The surface in question is a patch of two helices, the neighboring strands and the loops that join them. The target is a VOC family protein from Paenibacillus, and the patch is mixed in character. Leu20, Ile26, Leu27 and Met30 offer greasy contact, Asp21, Glu87 and Glu89 carry negative charge, and Lys18, Arg32 and Lys83 carry positive charge. The binder is an antibody Fv with a heavy domain (VH) and a light domain (VL).

Nothing below was measured: the structures are models, and each verdict on binding comes from a predicted score for the interface. Residues are numbered sequentially along each chain as shown, not by an antibody scheme.

Target: MLVKGFNHLTINVKNLDKSLDFYTQILGLMIRHKGNKDPYLEWGTAWICLVEQENYSENIERKLGFDHIAFYIEEEYFMDAVKVLQENEVHIVRGPIQRGLGWTINFLDPDGIQLELHTSNLEERMKIWK

Starting design, VH then VL: VH: QVQLVQSGAEVKKPGESVKVSCKASGYSIALGFIHWVRQAPGQGLEWMGWINARYDEAQYNEKFKGRVTITADKSTSTAYMELSSLRSEDTAVYYCARQAGMRDYWGQGTTVTVSS VL: DIQMTQSPSSLSASVGDRVTITCKASQNKYVPLAWYQQKPGKAPKLLISSADTLASGVPSRFSGSGSGTDFTLTISSLQPEDFATYFCQQRSLQLSTFGQGTKVEIK

Computed backbone of the complex, before any changes:
Amino acid sequence: MLVKGFNHLTINVKNLDKSLDFYTQILGLMIRHKGNKDPYLEWGTAWICLVEQENYSENIERKLGFDHIAFYIEEEYFMDAVKVLQENEVHIVRGPIQRGLGWTINFLDPDGIQLELHTSNLEERMKIWK
Amino acid sequence: QVQLVQSGAEVKKPGESVKVSCKASGYSIALGFIHWVRQAPGQGLEWMGWINARYDEAQYNEKFKGRVTITADKSTSTAYMELSSLRSEDTAVYYCARQAGMRDYWGQGTTVTVSS
Amino acid sequence: DIQMTQSPSSLSASVGDRVTITCKASQNKYVPLAWYQQKPGKAPKLLISSADTLASGVPSRFSGSGSGTDFTLTISSLQPEDFATYFCQQRSLQLSTFGQGTKVEIK
């Protein structure tokens, strides 16, 4: 298959108002489309769709399946982003931590979806992996 | 340690323009939105617009569209608001604000007085 | 356009009183609602975000509630430093609007 790359992520959220406040005001995403309950957000080159599902159960127990998604951030902005997360009392799962030549931080959105900011990429990571 | 520091008070005549600066320290303005809000003497708060410096993209309150321009310079971490064709009713304190969900940072305010 | 209507426009209360301020949005959905406190000569201070989330460093006597179009700020036991004007704001990035304010005065 001739896949060109990642296209978008869809996240089910319990309360769209809270999630929009998180993704736009805290994280700085732009709203590109405002649907009834399915806005499209932009974060750099990433397309993120939120879908409100008021009746879905919140589940924070470990399960097989999706663990987290990582986004690129330039190293010069990494510690500022860490400060934003800390000052807004965002749930930090781990980090800030150095991984090879890069830095990472893992945190939760309001519904417990794990997000990561990463300053490096796969090519750089493989240069120093043993 | 995040601070938004605005330029000083201005006295203007009707028909002139004013440009207020808002310098952010402790954070880069490229990480979020900088809002502009004004408050006339004895009045409530009025949202003027925002800029997202990462995208160099601004949104304006329709009341001010055509007279307001909001810009940013990422290299100096400074946002600007320019209001043209000033009228006496534009006399107000002008604030910049960084809204970050659970913690806002507001500039100290810039008094703009429009009088003959 | 979403318009925010606060009530009352002013109120008088004594230290220790429970104070309730309401804010009504003209439209339902996508109303990320915040509450602010403003003292004379000062910039507004965030109290509540996302309708019910207490902002960093804000005393627990402040609380927010509501959804849809009807929102409430509550001060469970009014303190002398709570004498101020309070604003609600819908923080939609399409068009943000403030309520007209509620002045809280000490009897």

In the starting model, VH covered the second helix and the strands, while VL sat nearer the first helix. VH Glu57 formed a salt bridge with the target's Arg32, and VL Asp52 formed one with its Lys18. VH Tyr55 lay against target Met30 and Glu42. Each round below was compared with the reference, meaning the best design up to that point.

## Round 1: VH Gly101Ile

This single change in CDR-H3 was superior by the score, so Ile101 joined the reference. Gly101 had made only slight contact with the target. Ile101 rested against target Asp21 and Ile26, and its backbone hydrogen bonded to Asn88. Some contacts elsewhere disappeared, including the salt bridge from VL Arg91 to Asp21. The likely gain was a greasy side chain meeting Ile26, where glycine had none to offer.

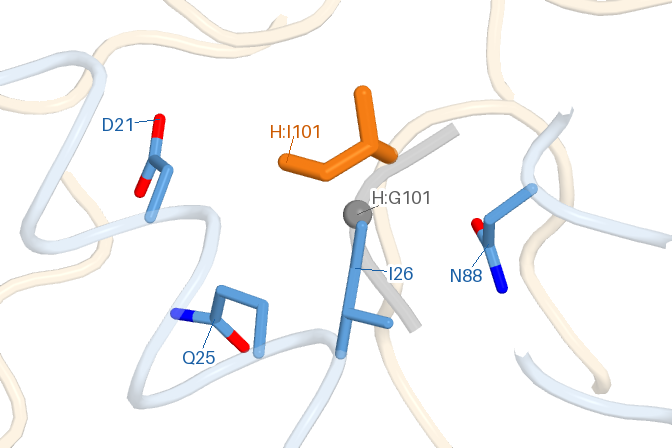
Close-up of VH Gly101Ile with target residues Asp21, Gln25, Ile26 and Asn88; the old side chain is gray, the new one orange and the target's residues blue. Here and below, any dashes link polar atoms that lie close in one sampled model; the text goes by what most predictions agree on, which may be fewer bonds.

## Round 2: VH Glu57Leu

Changing this CDR-H2 residue was far inferior by the score, and Glu57 stayed. Glu57 had touched target Met30 while forming a salt bridge with Arg32. Leu57 kept the Met30 contact but could not pair with Arg32. Since this was the only change, the loss probably reflected an arginine left without its opposite charge.

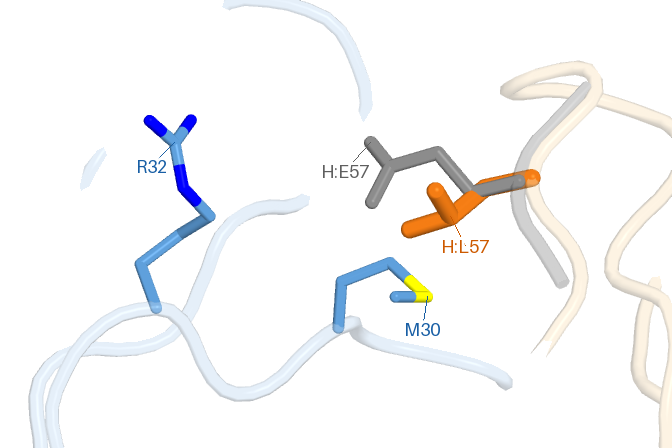
Close-up of VH Glu57Leu with target residues Met30 and Arg32.

## Round 3: VH Met102Lys with VL Tyr30Leu

The pair came out level with the reference by the score, and neither change was kept. In CDR-H3, Lys102 retained the contacts of Met102 with target Asn88 and Glu89, including the backbone hydrogen bond to Asn88, and added a salt bridge with Glu89. In CDR-L1, Tyr30 had reached target Asp17, Leu20 and Lys34, whereas Leu30 touched only Leu16. A gain on VH may have offset a loss on VL, but the pair could not show that.

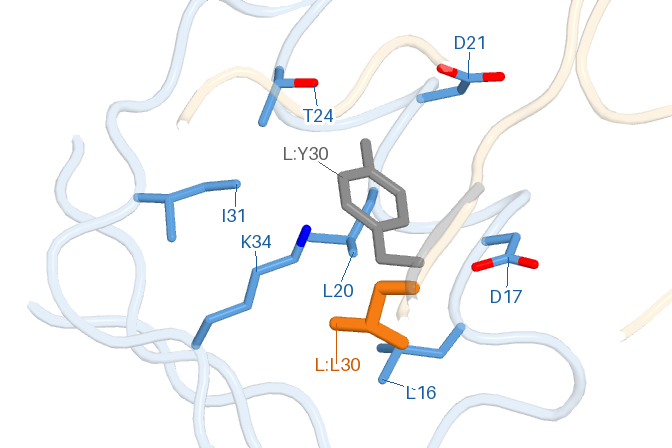
Close-up of VL Tyr30Leu with nearby target residues including Leu16, Asp17, Leu20 and Lys34.

## Round 4: VH Ala100Arg with VL Asp52Trp

By the score this pair was far inferior, so both original residues remained. VH Ala100, in CDR-H3, had sat lightly beside target Gln25 and Asn88. VL Asp52, in CDR-L2, had held a salt bridge with Lys18, which tryptophan, being uncharged, could not replace. The model did not place either new side chain reliably, so the contacts cannot divide the blame.

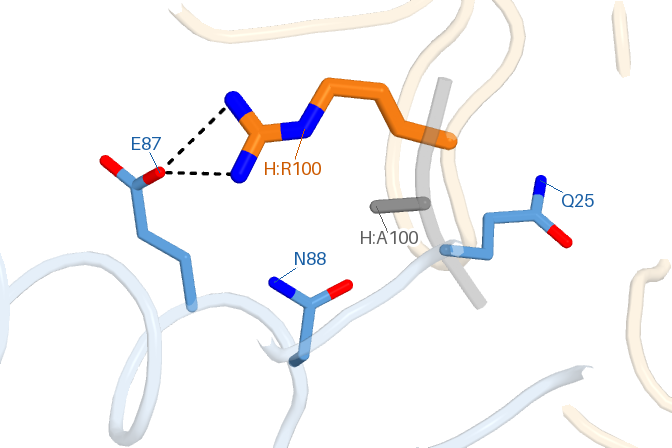
Close-up of VH Ala100Arg with target residues Gln25, Glu87 and Asn88.

## Round 5: VH Ile101Met, Arg103Phe and Tyr105Pro with VL Thr53Ser

These four changes together were far inferior by the score, and none was carried forward. Three fell in CDR-H3. Ile101 had covered target Asp21 and Ile26, Arg103 had made light contact with Glu87 and Asn88, and Tyr105 had hydrogen bonded to Glu87. In CDR-L2, Thr53 had only grazed Lys18. Proline has no side-chain group to replace tyrosine's hydrogen bond, which may have contributed. The new side chains had no dependable placement, so their contacts explain nothing further.

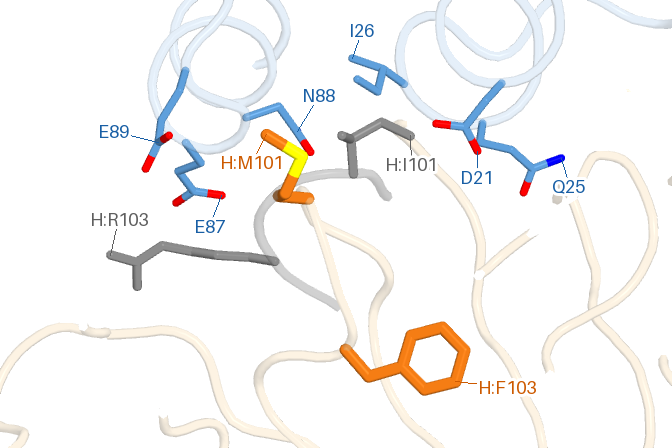
Close-up of VH Ile101Met and Arg103Phe with target residues including Asp21, Ile26, Glu87 and Asn88.

## Round 6: VH Tyr55Ser and Met102Lys

Together these were superior by the score, and both entered the reference. Tyr55, in CDR-H2, had touched target Met30 and Glu42 and hydrogen bonded to the backbone of Glu42 and Gly44; Ser55 made no lasting contact. Lys102 again kept its contacts with Asn88 and gained a salt bridge with Glu89. That new charge pairing may have helped outweigh the loss at position 55, though the two changes were never separated.

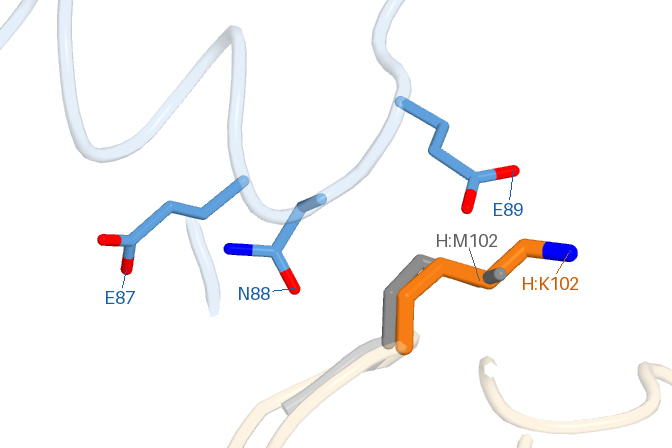
Close-up of VH Met102Lys with target residues Glu87, Asn88 and Glu89.

## Round 7: VH Ala100Gly and Ile101Pro with VL Lys29Glu and Tyr30Ile

This set was inferior by the score, and the reference stood. In CDR-H3, Gly100 touched the target as lightly as Ala100 had, while Pro101 kept Ile26 but lost Asp21 and the backbone hydrogen bond to Asn88. In CDR-L1, Glu29 lost the contact and hydrogen bond that Lys29 had made with target Asn36. Ile30 still touched the target but lost tyrosine's hydrogen bond to the backbone of Gly35. The drop in hydrogen bonding was a plausible cause, shared among several changes.

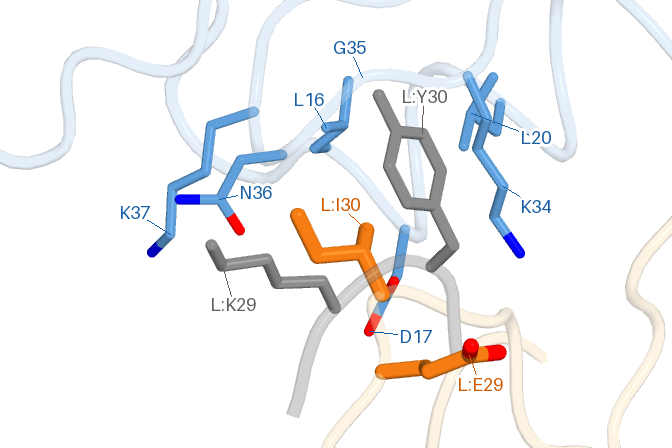
Close-up of VL Tyr30Ile and Lys29Glu with target residues including Leu16, Lys34, Gly35 and Asn36.

## Round 8: VH Ala30Pro, Phe33Trp and Gln99Leu with VL Ser50Ile

All four together were far inferior by the score, and all were dropped. In CDR-H1, Ala30 had rested on target Tyr77, and Phe33 on Gly28 and Met30. Gln99, in CDR-H3, had made slight contact with Gln25. VL Ser50, in CDR-L2, had touched Lys18 and hydrogen bonded to Asp21, something isoleucine's side chain cannot do. The replacements were not modelled confidently, so the main culprit stayed unknown.

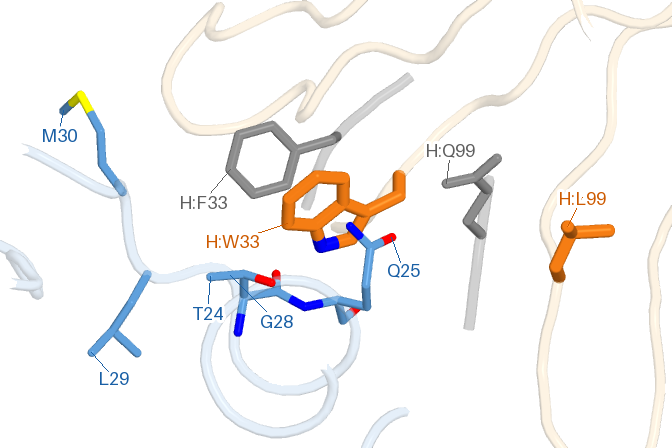
Close-up of VH Phe33Trp and Gln99Leu with target residues including Gln25, Gly28 and Met30.

## Round 9: VL Leu93Gln

Alone, this CDR-L3 change was level with the reference by the score, so Leu93 stayed for the time being. Leu93 had rested on target Thr24. Gln93 did the same, reached Ile31 and hydrogen bonded to the backbone of Leu29 and Ile31. Meanwhile, VL Tyr30 shifted, losing some contacts and gaining others. The polar gain may simply have been balanced by that rearrangement.

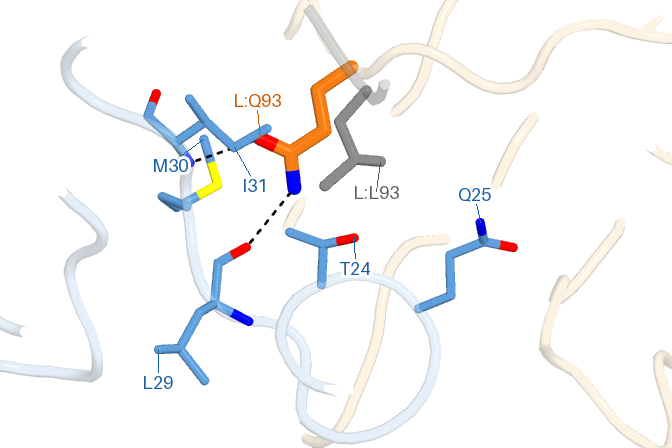
Close-up of VL Leu93Gln with target residues Thr24, Gln25, Leu29, Met30 and Ile31.

## Round 10: VH Ser28Met, Leu31Gly, Arg54Gln and Arg98Tyr

The group was inferior by the score, and nothing was carried forward. In CDR-H1, Met28 lost the light contacts of Ser28, and Gly31 gave up leucine's contact with target Tyr77 and Asp80. In CDR-H2, Gln54 lost arginine's salt bridge with Glu74 and its contact with Tyr77. Tyr98, in CDR-H3, touched the target only faintly, as Arg98 had. Less greasy contact and one less charge pair both fit the result, but neither was isolated.

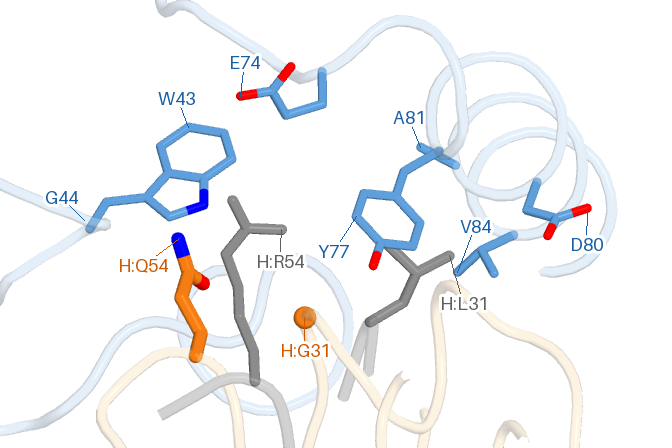
Close-up of VH Leu31Gly and Arg54Gln with target residues including Trp43, Glu74, Tyr77 and Asp80.

## Round 11: VH Tyr27Glu, Arg54Tyr and Ile101Leu with VL Asp52Glu

This combination was far inferior by the score, and the reference did not move. Tyr27, in CDR-H1, had hydrogen bonded to target Glu87; Glu27 placed a like charge near it. Tyr54 lost the Glu74 salt bridge, and VL Glu52 lost the one with Lys18 despite keeping the negative charge. Leu101 preserved every listed contact of Ile101. Repulsion at Glu87 may have contributed, alongside the lost charge pairs.

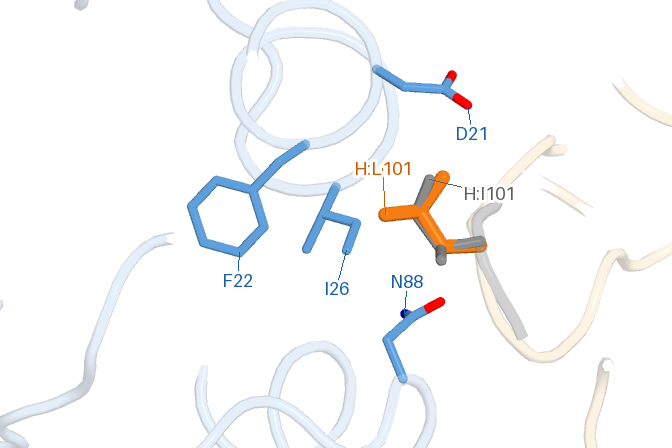
Close-up of VH Ile101Leu with target residues Asp21, Phe22, Ile26 and Asn88.

## Round 12: VH Asn52Glu

This lone CDR-H2 change was far inferior by the score, and Asn52 remained. Asn52 had rested against target Met30. Glu52 made only faint contact with Gly28 and Met30, and contacts from VH Leu31, VL Pro32 and VL Arg91 were lost as well. A likely reason was a negative charge brought to this spot without a positive partner.

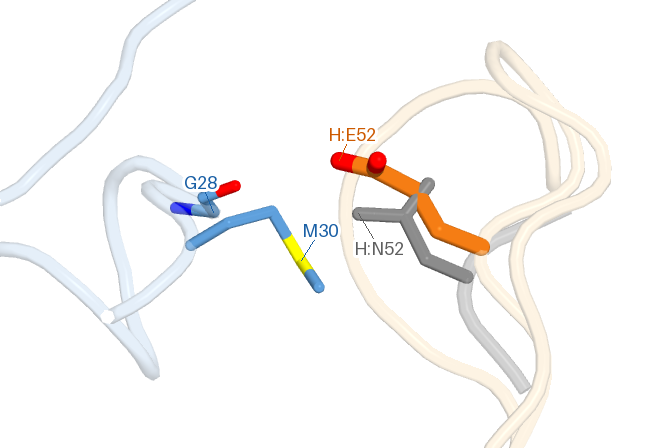
Close-up of VH Asn52Glu with target residues Gly28 and Met30.

## Round 13: VH Asn52His, Arg54Phe and Ser55Tyr with VL Leu93Gln

As a set these were superior by the score, and all four entered the reference. His52 kept the Met30 contact and hydrogen bonded to the backbone of target Gly28. Phe54 gave up the Glu74 salt bridge and rested on Gly44. Tyr55 returned to Met30 and Glu42 and regained its hydrogen bonds to the backbone of Glu42 and Gly44. Gln93 made the same contacts as when tried alone, where it had brought no gain. The advantage therefore probably involved the CDR-H2 changes, whose added aromatic and polar contacts suited this area.

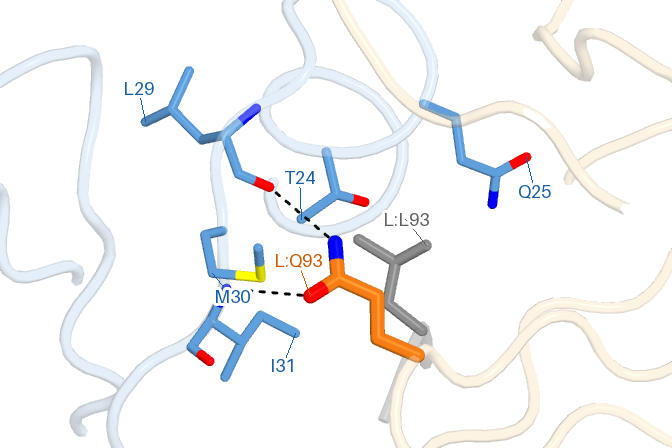
Close-up of VL Leu93Gln, made alongside the VH changes, with target residues Thr24, Gln25, Leu29, Met30 and Ile31.

## Round 14: VH Tyr27Lys, Leu31Phe and Gly32Ala with VL Ser56Thr

These changes matched the reference by the score and were not adopted. In CDR-H1, Lys27 formed a salt bridge with target Glu76, and Phe31 kept leucine's contacts while adding Ala81. Ala32 lost the faint touch Gly32 had made on Gly28. Thr56, in CDR-L2, kept serine's hydrogen bond to Glu89. VH Ser28 lost its contacts with Tyr77 and Asp80, which may have offset the new charge pair.

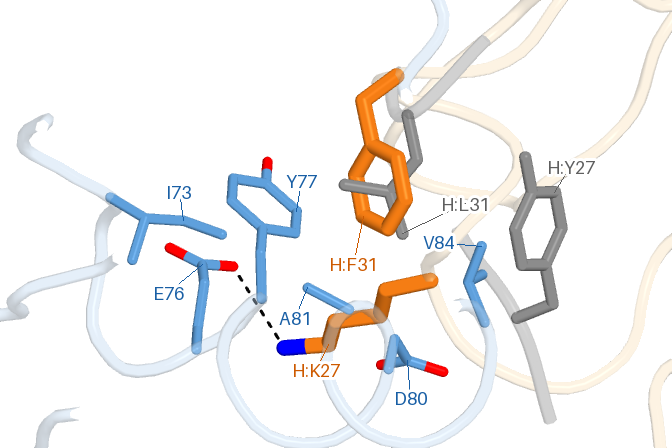
Close-up of VH Leu31Phe and Tyr27Lys with target residues including Glu76, Tyr77, Asp80 and Ala81.

## The design that came out ahead

The best design was the one from round 13, far superior to the start by the predicted score. It differed by VH Asn52His, Arg54Phe, Gly101Ile and Met102Lys, plus VL Leu93Gln; VH Tyr55 was back to its original identity.

Final design, VH then VL: VH: QVQLVQSGAEVKKPGESVKVSCKASGYSIALGFIHWVRQAPGQGLEWMGWIHAFYDEAQYNEKFKGRVTITADKSTSTAYMELSSLRSEDTAVYYCARQAIKRDYWGQGTTVTVSS VL: DIQMTQSPSSLSASVGDRVTITCKASQNKYVPLAWYQQKPGKAPKLLISSADTLASGVPSRFSGSGSGTDFTLTISSLQPEDFATYFCQQRSQQLSTFGQGTKVEIK

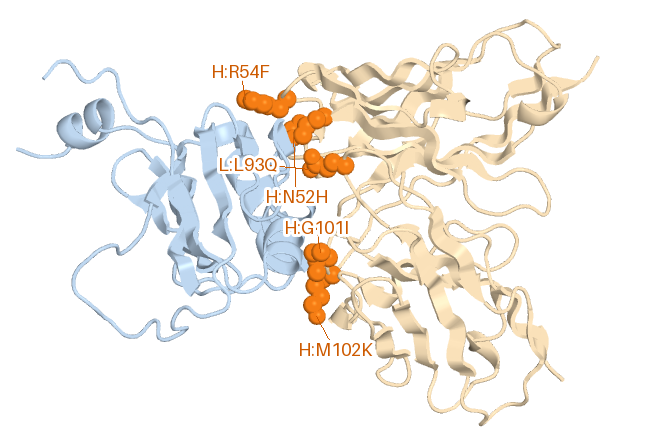
The whole final complex, with the target pale blue, the binder pale orange and the side chains that differ from the start shown as orange spheres.

## What this target wants from a binder

The clearest lessons came from changes made alone. The predictions favored a negative charge at VH 57 to pair with target Arg32, and a greasy side chain at VH 101 beside Ile26. Isoleucine was the supported choice there: methionine, proline and leucine all appeared in losing groups, though never alone. At VH 52, glutamate was disfavored, while histidine belonged to a successful set.

Other preferences were less certain. Lysine at VH 102 suited Glu89 in the models, but its rounds ended once level and once ahead. Tyrosine at VH 55 offered broad contact with Met30, Glu42 and Gly44, yet serine also appeared in a winning pair. Phenylalanine at VH 54 won only in company, and glutamine at VL 93 was neutral alone.

The predictions also favored keeping aspartate at VL 52 opposite Lys18, a small polar residue at VL 50 near Asp21, and a greasy residue at VH 31 against Tyr77. Negative charge near Glu87 and proline within CDR-H3 looked best avoided, although both warnings rest on grouped changes.